Client: The target is the chromophore lyase CpcS/CpeS from Oscillatoriales.

Target sequence: MDIIEFFQHSAGKWFSQRTCQDLPGVKSVAGTTDLWLDALSSEDPEAIALCQEYGIDPAEALAGVRIRWENKPIDLEPKQSGSTVLVAISNGSQPTEGRLLRKSTTSDELPIQSRYIIGSDDVVTFIAESEDLYEEERIWYASDNLRLRTHVVKRSDGFSLASFYSEIRMGGTPKPS

Starting minibinder: SDDNDEGLSPEERENNRRIRAALRLLYRIAMRLKREGSAGSRDHVRGIIQTFRALRDRGSHLADRLLRRVLQ

Predicted complex (target, then binder):
Amino acid sequence: MDIIEFFQHSAGKWFSQRTCQDLPGVKSVAGTTDLWLDALSSEDPEAIALCQEYGIDPAEALAGVRIRWENKPIDLEPKQSGSTVLVAISNGSQPTEGRLLRKSTTSDELPIQSRYIIGSDDVVTFIAESEDLYEEERIWYASDNLRLRTHVVKRSDGFSLASFYSEIRMGGTPKPS
Amino acid sequence: SDDNDEGLSPEERENNRRIRAALRLLYRIAMRLKREGSAGSRDHVRGIIQTFRALRDRGSHLADRLLRRVLQ
């Protein structure tokens, strides 16, 4: 599976359930999110615009995804919603790795740059790094309509957090593969 | 109910089949992880349980049944 196929397969409406990993001294946090994912071709105006924002030639883009989310209250969780765009950039010589661009929700801050890695086991890993922060997200499909995701955050001050997600396709049809 | 497709359009029936299949697969994954018993596996089972609880609370009878089986 390549990053183009990964983004195409992700399209649809998803129900996402998050829980934190059990960490000493940290209360468990749980939440649900409705997700709407739209696959973007490299020629999509939003993919092109994101490349231009990063100063990257749009011809280097492989594919993207638009993500819209709505946090649905199950317990006393605050209501949240938002959207972003991801665009995968070719590494040129490495077909299973590349740069991942993310649309910033705050235009005043430099975006944290991300990269993607596709393992031989079809696990997709997104990594975001800065001097003070390491984030890793691993995503794999247990079936066409069920994906699992882990998220690890490590900060330079020693804070760490691990989260587990299960995501069930609630609508939309994945592309045949 | 989520087990009964009567009166649904073909598209709605297909969507329900996909959801039911995904829930049953998630249950099998949870049961395998319970047998493994490692700390990482227990954390994953907890996440799967929260998925079943959330879908039960949205009215899924299948999620409720699978939740009860996982908790036994």
């Amino acid at each position: 599976m390549d990053i183009i196929e990964f983004f195409q397969h992700s399209a649809g409406k998803w129900f996402s359930q998050r829980t934190c990993q059990d960490l000493p001294g940290v209360k468990s946090v749980a939440g649900t999110t409705d997700l709407w994912l739209d696959a973007l071709s490299s020629e999509d105006p939003e993919a092109i615009a994101l490349c231009q924002e990063y100063g990257i030639d749009p011809a280097e883009a492989l594919a993207g995804v638009r993500i819209r989310w709505e946090n649905k209250p199950i317990d006393l969780e605050p209501k949240q919603s938002g959207s972003t765009v991801l665009v995968a950039i070719s590494n040129g010589s490495q077909p299973t790795e590349g740069r991942l661009l993310r649309k910033s929700t705050t235009s005043d801050e430099l975006p944290i740059q991300s990269r993607y890695i596709i393992g031989s086991d079809d696990v997709v890993t997104f990594i975001a790094e800065s001097e003070d922060l390491y984030e890793e997200e691993r995503i794999w499909y247990a079936s066409d309509n069920l994906r699992l995701r882990t998220h690890v955050v490590k900060r330079s001050d020693g804070f760490s957090l691990a989260s587990f997600y299960s995501e069930i396709r609630m609508g939309g049809t994945p592309k045949p593969s | 109910s989520d087990d009964n497709d009567e009166g649904l359009s073909p598209e709605e029936r297909e969507n329900n089949r996909r959801i039911r299949a995904a829930l049953r697969l998630l249950y099998r994954i949870a049961m395998r992880l319970k047998r493994e018993g490692s700390a990482g596996s227990r954390d994953h089972v907890r996440g799967i349980i929260q998925t079943f609880r959330a879908l039960r609370d949205r009215g899924s009878h299948l999620a409720d049944r699978l939740l009860r089986r996982v908790l036994q």

Consultant: Every structure and binding effect discussed here is predicted by computation, not measured.

Client: The first variant is A22->I. In the binder's first helix, A22 rests against target N145. What happens?

Consultant: Predicted affinity falls sharply, and no reliable bound arrangement emerges. The helix probably lies too close to the target here to accept a bulky, branched side chain. The starting design remains the incumbent, the best so far and the base for the next swap.

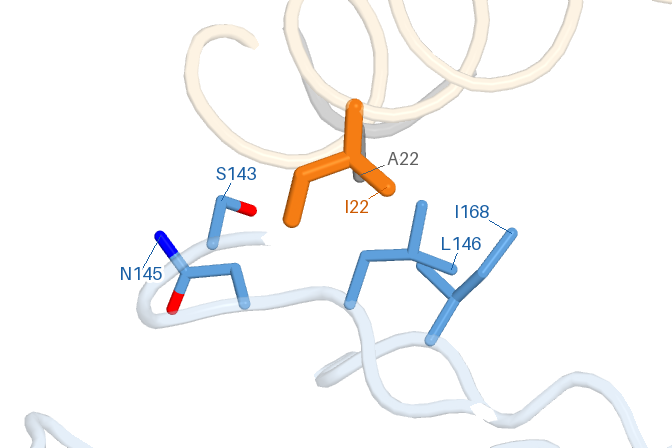
A22->I overlaid on the earlier pose, with the old side chain gray, the new one orange, and target S143, N145, L146 and I168 blue. Each close-up shows one of several predicted models, with close polar atoms joined by dashes; the text follows the consensus of the predictions, so the two can differ.

Client: What about L26->M? That leucine touches target L146 and S166.

Consultant: Predicted binding is much weaker, and the binder's placement becomes uncertain. Methionine is also hydrophobic, so leucine's shape and lower flexibility may be what matter.

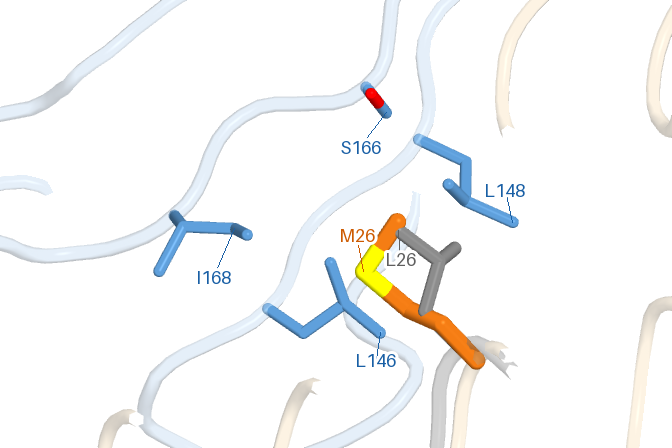
L26->M overlaid on the earlier pose, beside target L146, L148, S166 and I168.

Client: In the second helix, binder L55 leans on target F15. How does L55->F fare?

Consultant: It is predicted to boost binding greatly and becomes the incumbent. The ring keeps target F15 and also reaches I168 and M170, apparently filling a hydrophobic patch that leucine only partly covers. Binder A22 gains target I168 too. The improvement comes even though binder T51 stops packing against target Q17 and binder R58 loses its salt bridge to target D34.

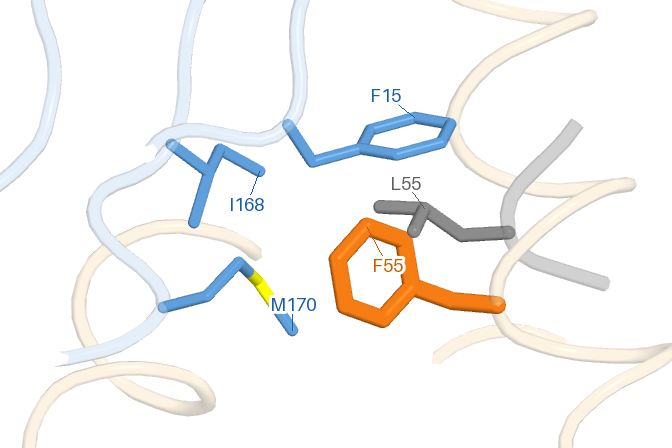
L55->F among target F15, I168 and M170.

Client: And R18->P, where the first-helix arginine lies against target N145?

Consultant: This is expected to reduce affinity substantially. Proline makes no lasting contact and the binder shifts, losing the hydrogen bond from its N15 to the target M170 backbone and the contact from its R58 to target F15. Proline lacks a backbone NH and likely distorts the helix.

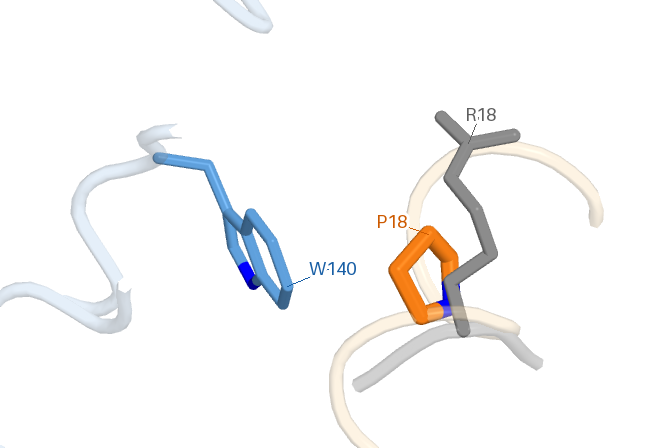
R18->P with the old binder overlaid on the new pose, near target W140.

Client: Take R46->K + R58->Y, both in the second helix. R46 has no stable target contact, while R58 touches target F15 and sits near the likewise positive target K72.

Consultant: Predicted affinity falls steeply, with no dependable pose. Removing a possible charge repulsion is evidently not enough. Tyrosine may fit poorly, but the two swaps cannot be judged separately.

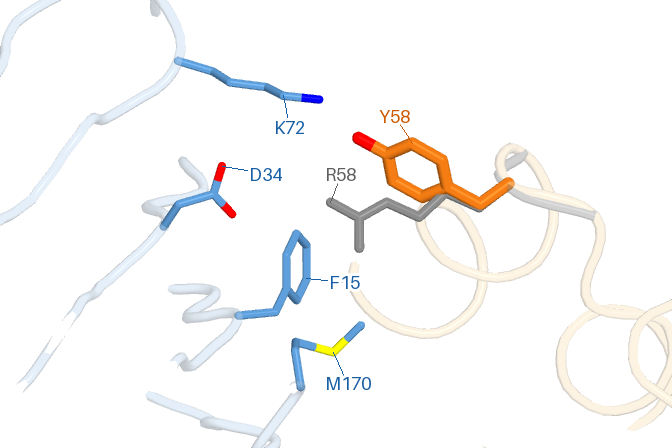
R58->Y overlaid on the earlier pose, with target F15, D34, K72 and M170.

Client: What if that arginine beside target F15 changes alone, as R58->V?

Consultant: Predicted binding is far weaker. Valine holds no steady contact, and the pose moves. Binder N15 switches its hydrogen bond to the target G171 backbone, binder R18 approaches the positive target R169, and the first helix loses contacts with target I168 and S143. Arginine's long, flexible chain seems to supply a reach that valine lacks.

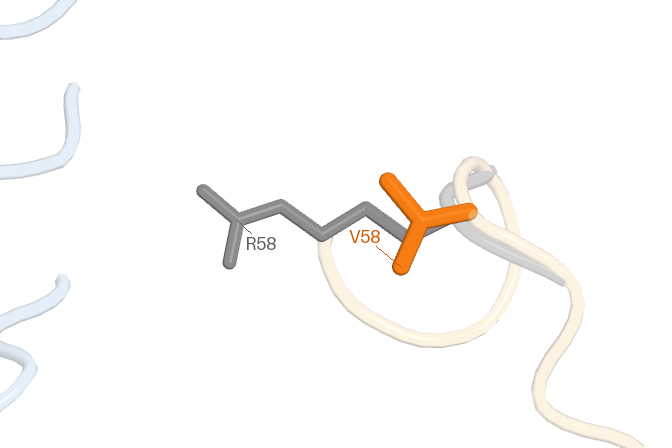
R58->V with the old binder overlaid on the new pose and no target residue near enough to draw.

Client: Binder T51, in the second helix, hydrogen-bonds to target S166. What does T51->Y do?

Consultant: It is predicted to diminish binding severely, leaving the complex poorly defined. Tyrosine has a hydroxyl too, but at the end of a large ring that probably overshoots the serine and crowds the target's sheet.

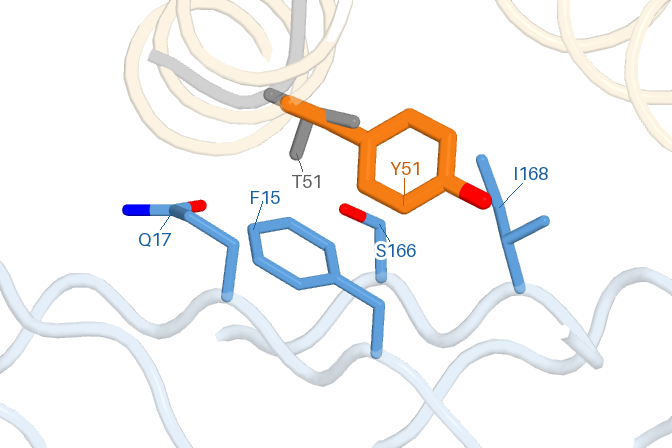
T51->Y overlaid on the earlier pose, with target F15, Q17, S166 and I168.

Client: And T51->K, replacing the same partner of target S166?

Consultant: Again predicted affinity falls a long way, without a trustworthy pose. Lysine can donate hydrogen bonds, but burying its long, charged side chain here is likely costly.

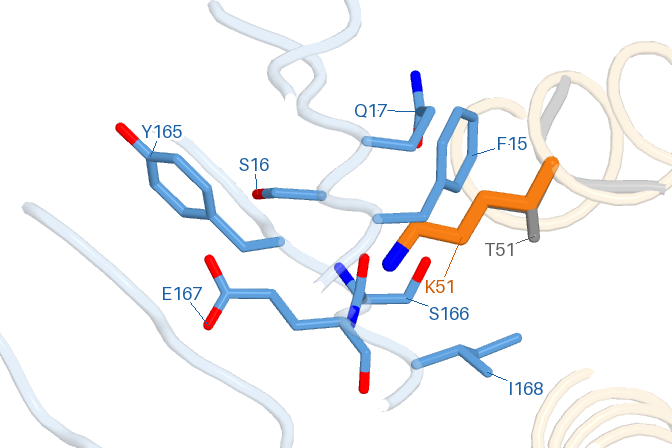
T51->K overlaid on the earlier pose, near target residues including F15, Q17, S166 and I168.

Client: How about T51->V at that spot facing target S166?

Consultant: This too is expected to reduce affinity greatly, and no convincing pose forms. Valine is nearly threonine's shape, with a methyl replacing the hydroxyl, so size is a poor explanation. The hydrogen bond itself appears important.

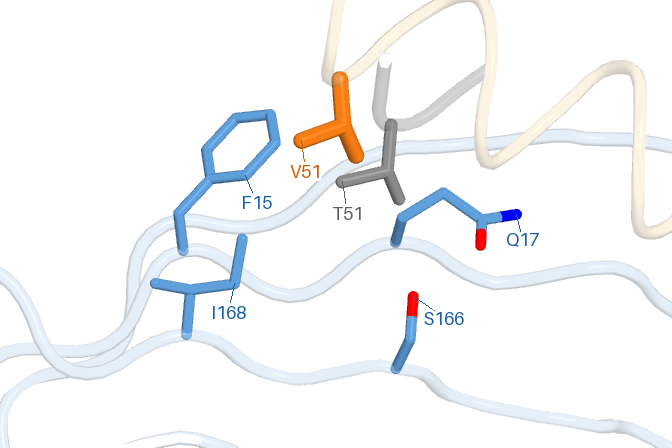
T51->V with target F15, Q17, S166 and I168.

Client: Earlier in that helix, H44 sits against target F164. What comes of H44->I?

Consultant: Predicted affinity rises, and this becomes the incumbent, with L55->F retained. Isoleucine meets target W140 as the binder repositions. Binder N15 now touches target M170 and bonds to the backbone of G171 instead. Binder R18 trades target N145 for a hydrogen bond to the R169 backbone, while binder L23 leaves target I168. A nonpolar side chain plausibly suits this aromatic patch, though the new pose may contribute.

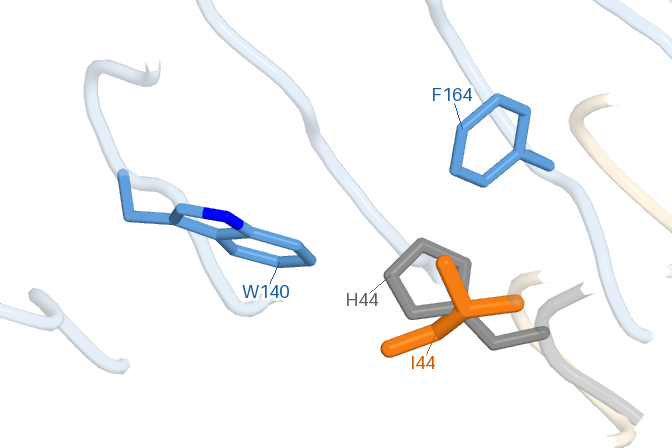
H44->I with the old binder overlaid on the new pose, beside target W140 and F164.

Client: Consider N15->E + L26->Y in the first helix. N15 has those contacts with target M170 and G171, and L26 now touches target L146 and L148.

Consultant: Together they are predicted to diminish binding heavily, and the pose is unresolved. Glutamate's side chain cannot donate a hydrogen bond as asparagine's can, and tyrosine may be too large for the leucine's space. Either or both could be responsible.

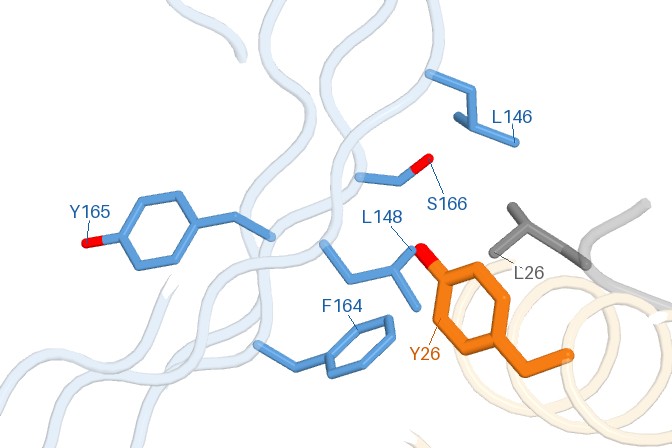
L26->Y near target L146, L148, F164, Y165 and S166.

Client: G47, in the binder's second helix, only grazes target T19 and F164. What about G47->W?

Consultant: Predicted binding is much weaker, with no reliable placement. A light contact need not mean spare room, and tryptophan probably wedges the helix away from the sheet.

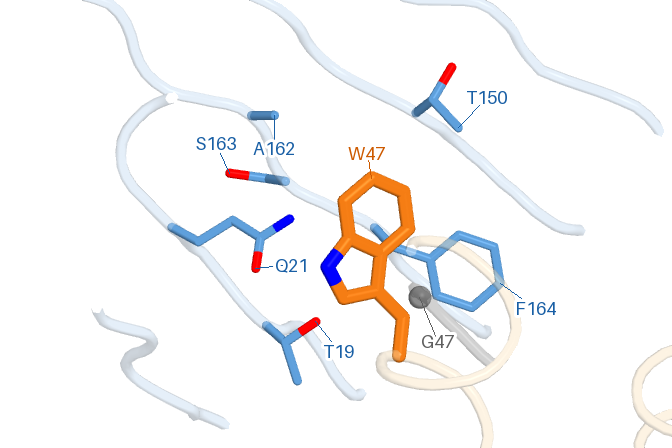
G47->W among target residues including T19, Q21 and F164.

Client: Back on the first helix, L25 contacts target A142 and L146. How does L25->F compare?

Consultant: Predicted affinity falls markedly. Phenylalanine touches the same residues, so the contacts do not explain the loss.

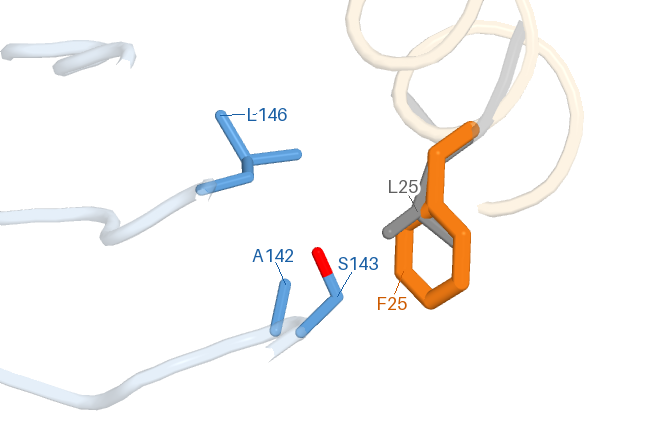
L25->F beside target A142, S143 and L146.

Client: Next is D43->F + A54->N in the second helix. D43 just brushes target Q21, and A54 rests on target Q17.

Consultant: The pair is expected to enhance affinity, and both swaps join the incumbent. F43 lies against target A162, S163 and F164, whereas N54 only skims target Q17 and T32. Binder R18, I19 and L26 pick up target N145, I168 and S166, respectively. The ring's new packing is a plausible cause, but neither swap appears alone, so the credit stays with the pair.

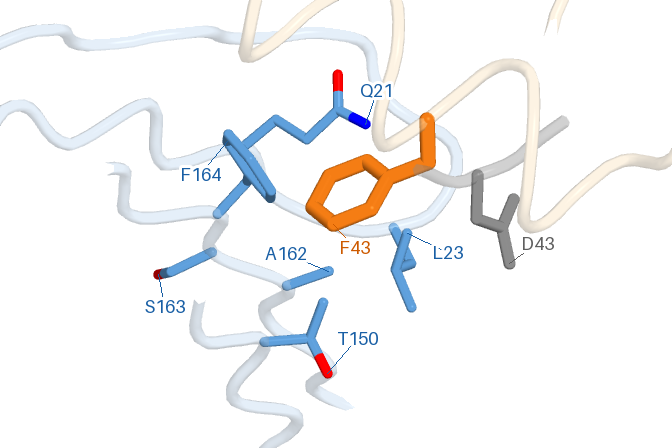
D43->F with target residues including Q21, A162, S163 and F164.

Client: What of R18->W + G47->Q? Binder R18 touches target N145 and bonds to the R169 backbone, while G47 still grazes target T19 and F164.

Consultant: Predicted binding is far weaker. W18 contacts target N145 and G172 but lacks the backbone bond. Q47 hydrogen-bonds to target T19 and presses on F164, while binder E11, L26 and F43 lose target G171, S166 and F164, respectively. The new contacts seem to displace better ones, though each swap's share is unclear.

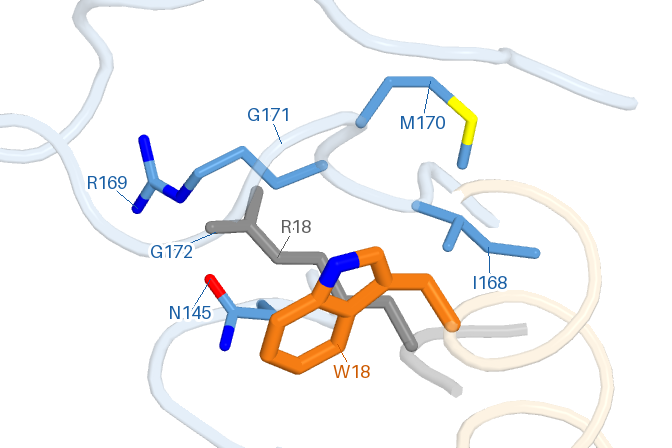
R18->W beside target N145 and the stretch from I168 to G172.

Client: And G47->I alone, at that glycine near target T19 and F164?

Consultant: It is predicted to diminish binding drastically, and no settled pose results. A branched side chain likely prevents the helix from approaching closely enough.

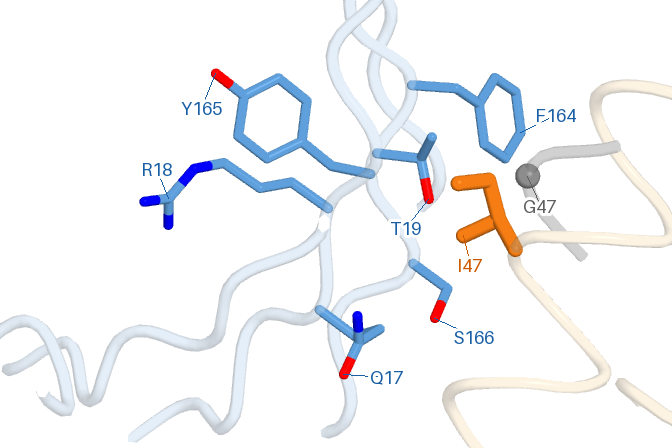
G47->I near target residues including Q17, T19, F164 and S166.

Client: How does G47->V do against the same target pair?

Consultant: Predicted affinity falls sharply here as well. Valine does pack against target T19 and F164, but binder Q50 loses target A30, and binder T51 loses its hydrogen bond to target S166. Even modest bulk seems to disturb the neighbors, which fits the poor showing of every variant that replaces this glycine.

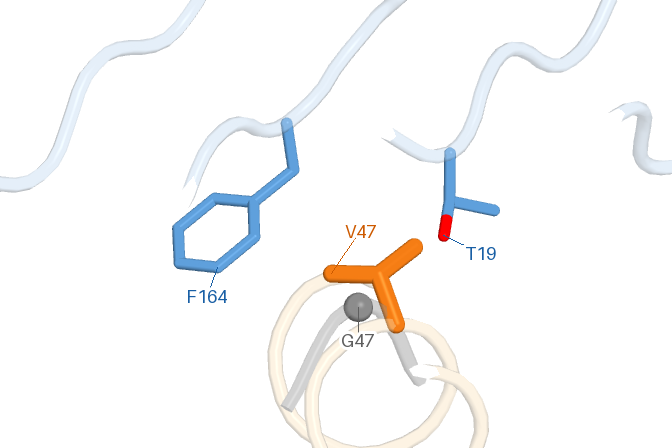
G47->V with target T19 and F164.

Client: Take I44->Y + T51->Q. Binder I44 now contacts target W140, T150 and F164, while T51 touches target Q17 and bonds to S166.

Consultant: This is expected to reduce affinity, though less severely than the other losses. Y44 keeps target T150 and F164 but gives up W140. Q51 hydrogen-bonds to target Q17 and S166 and reaches F164, and binder F43 gains target T150. Meanwhile binder E11, R18 and I19 lose target G171, N145 and I168, respectively. The added hydrogen bonds apparently fail to repay the lost packing, but neither swap can be blamed alone.

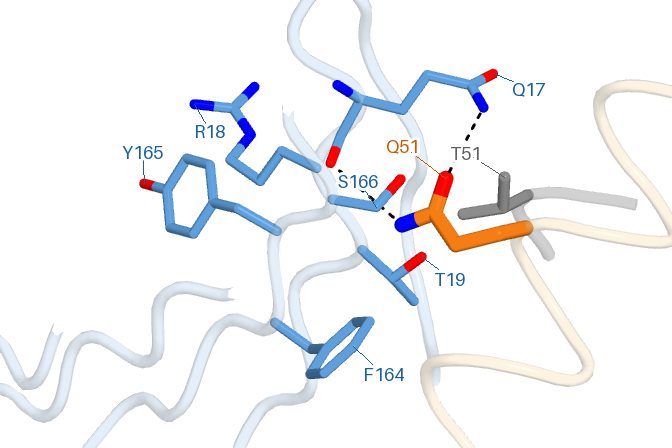
T51->Q among target residues including Q17, T19, F164 and S166.

Client: Which design is best overall?

Consultant: The incumbent carrying D43->F + H44->I + A54->N + L55->F. Its predicted binding is far stronger than the starting design's, and its interface is modelled with confidence.

Its sequence: SDDNDEGLSPEERENNRRIRAALRLLYRIAMRLKREGSAGSRFIVRGIIQTFRNFRDRGSHLADRLLRRVLQ

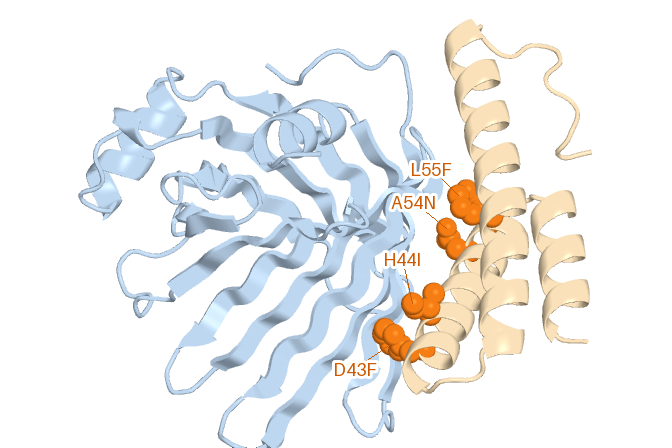
The whole final complex, with the target pale blue, the binder pale orange, and side chains that differ from the start as orange spheres.

Client: So what does this target want from a binder?

Consultant: The predictions favor two helices fitted closely to the target's strands, with hydrophobic side chains covering its aromatic patches. On the second helix, that means phenylalanine at 55 against target F15 and I168, and isoleucines at 44 and 48 around target F164, with 44 also reaching W140. Phenylalanine at 43 is favored in combination with asparagine at 54. Alongside these belong glycine at 47 for close approach, threonine at 51 to hydrogen-bond with target S166, and a long arginine at 58 to reach target F15.

On the first helix, they favor a small alanine at 22 and leucines at 25 and 26 around target L146, with binder N15 and R18 bonding to the target backbone at G171 and R169. They argue against proline at 18, added bulk at 22 or 47, reshaping those leucines, shortening 58, and giving up threonine's well-placed hydroxyl at 51.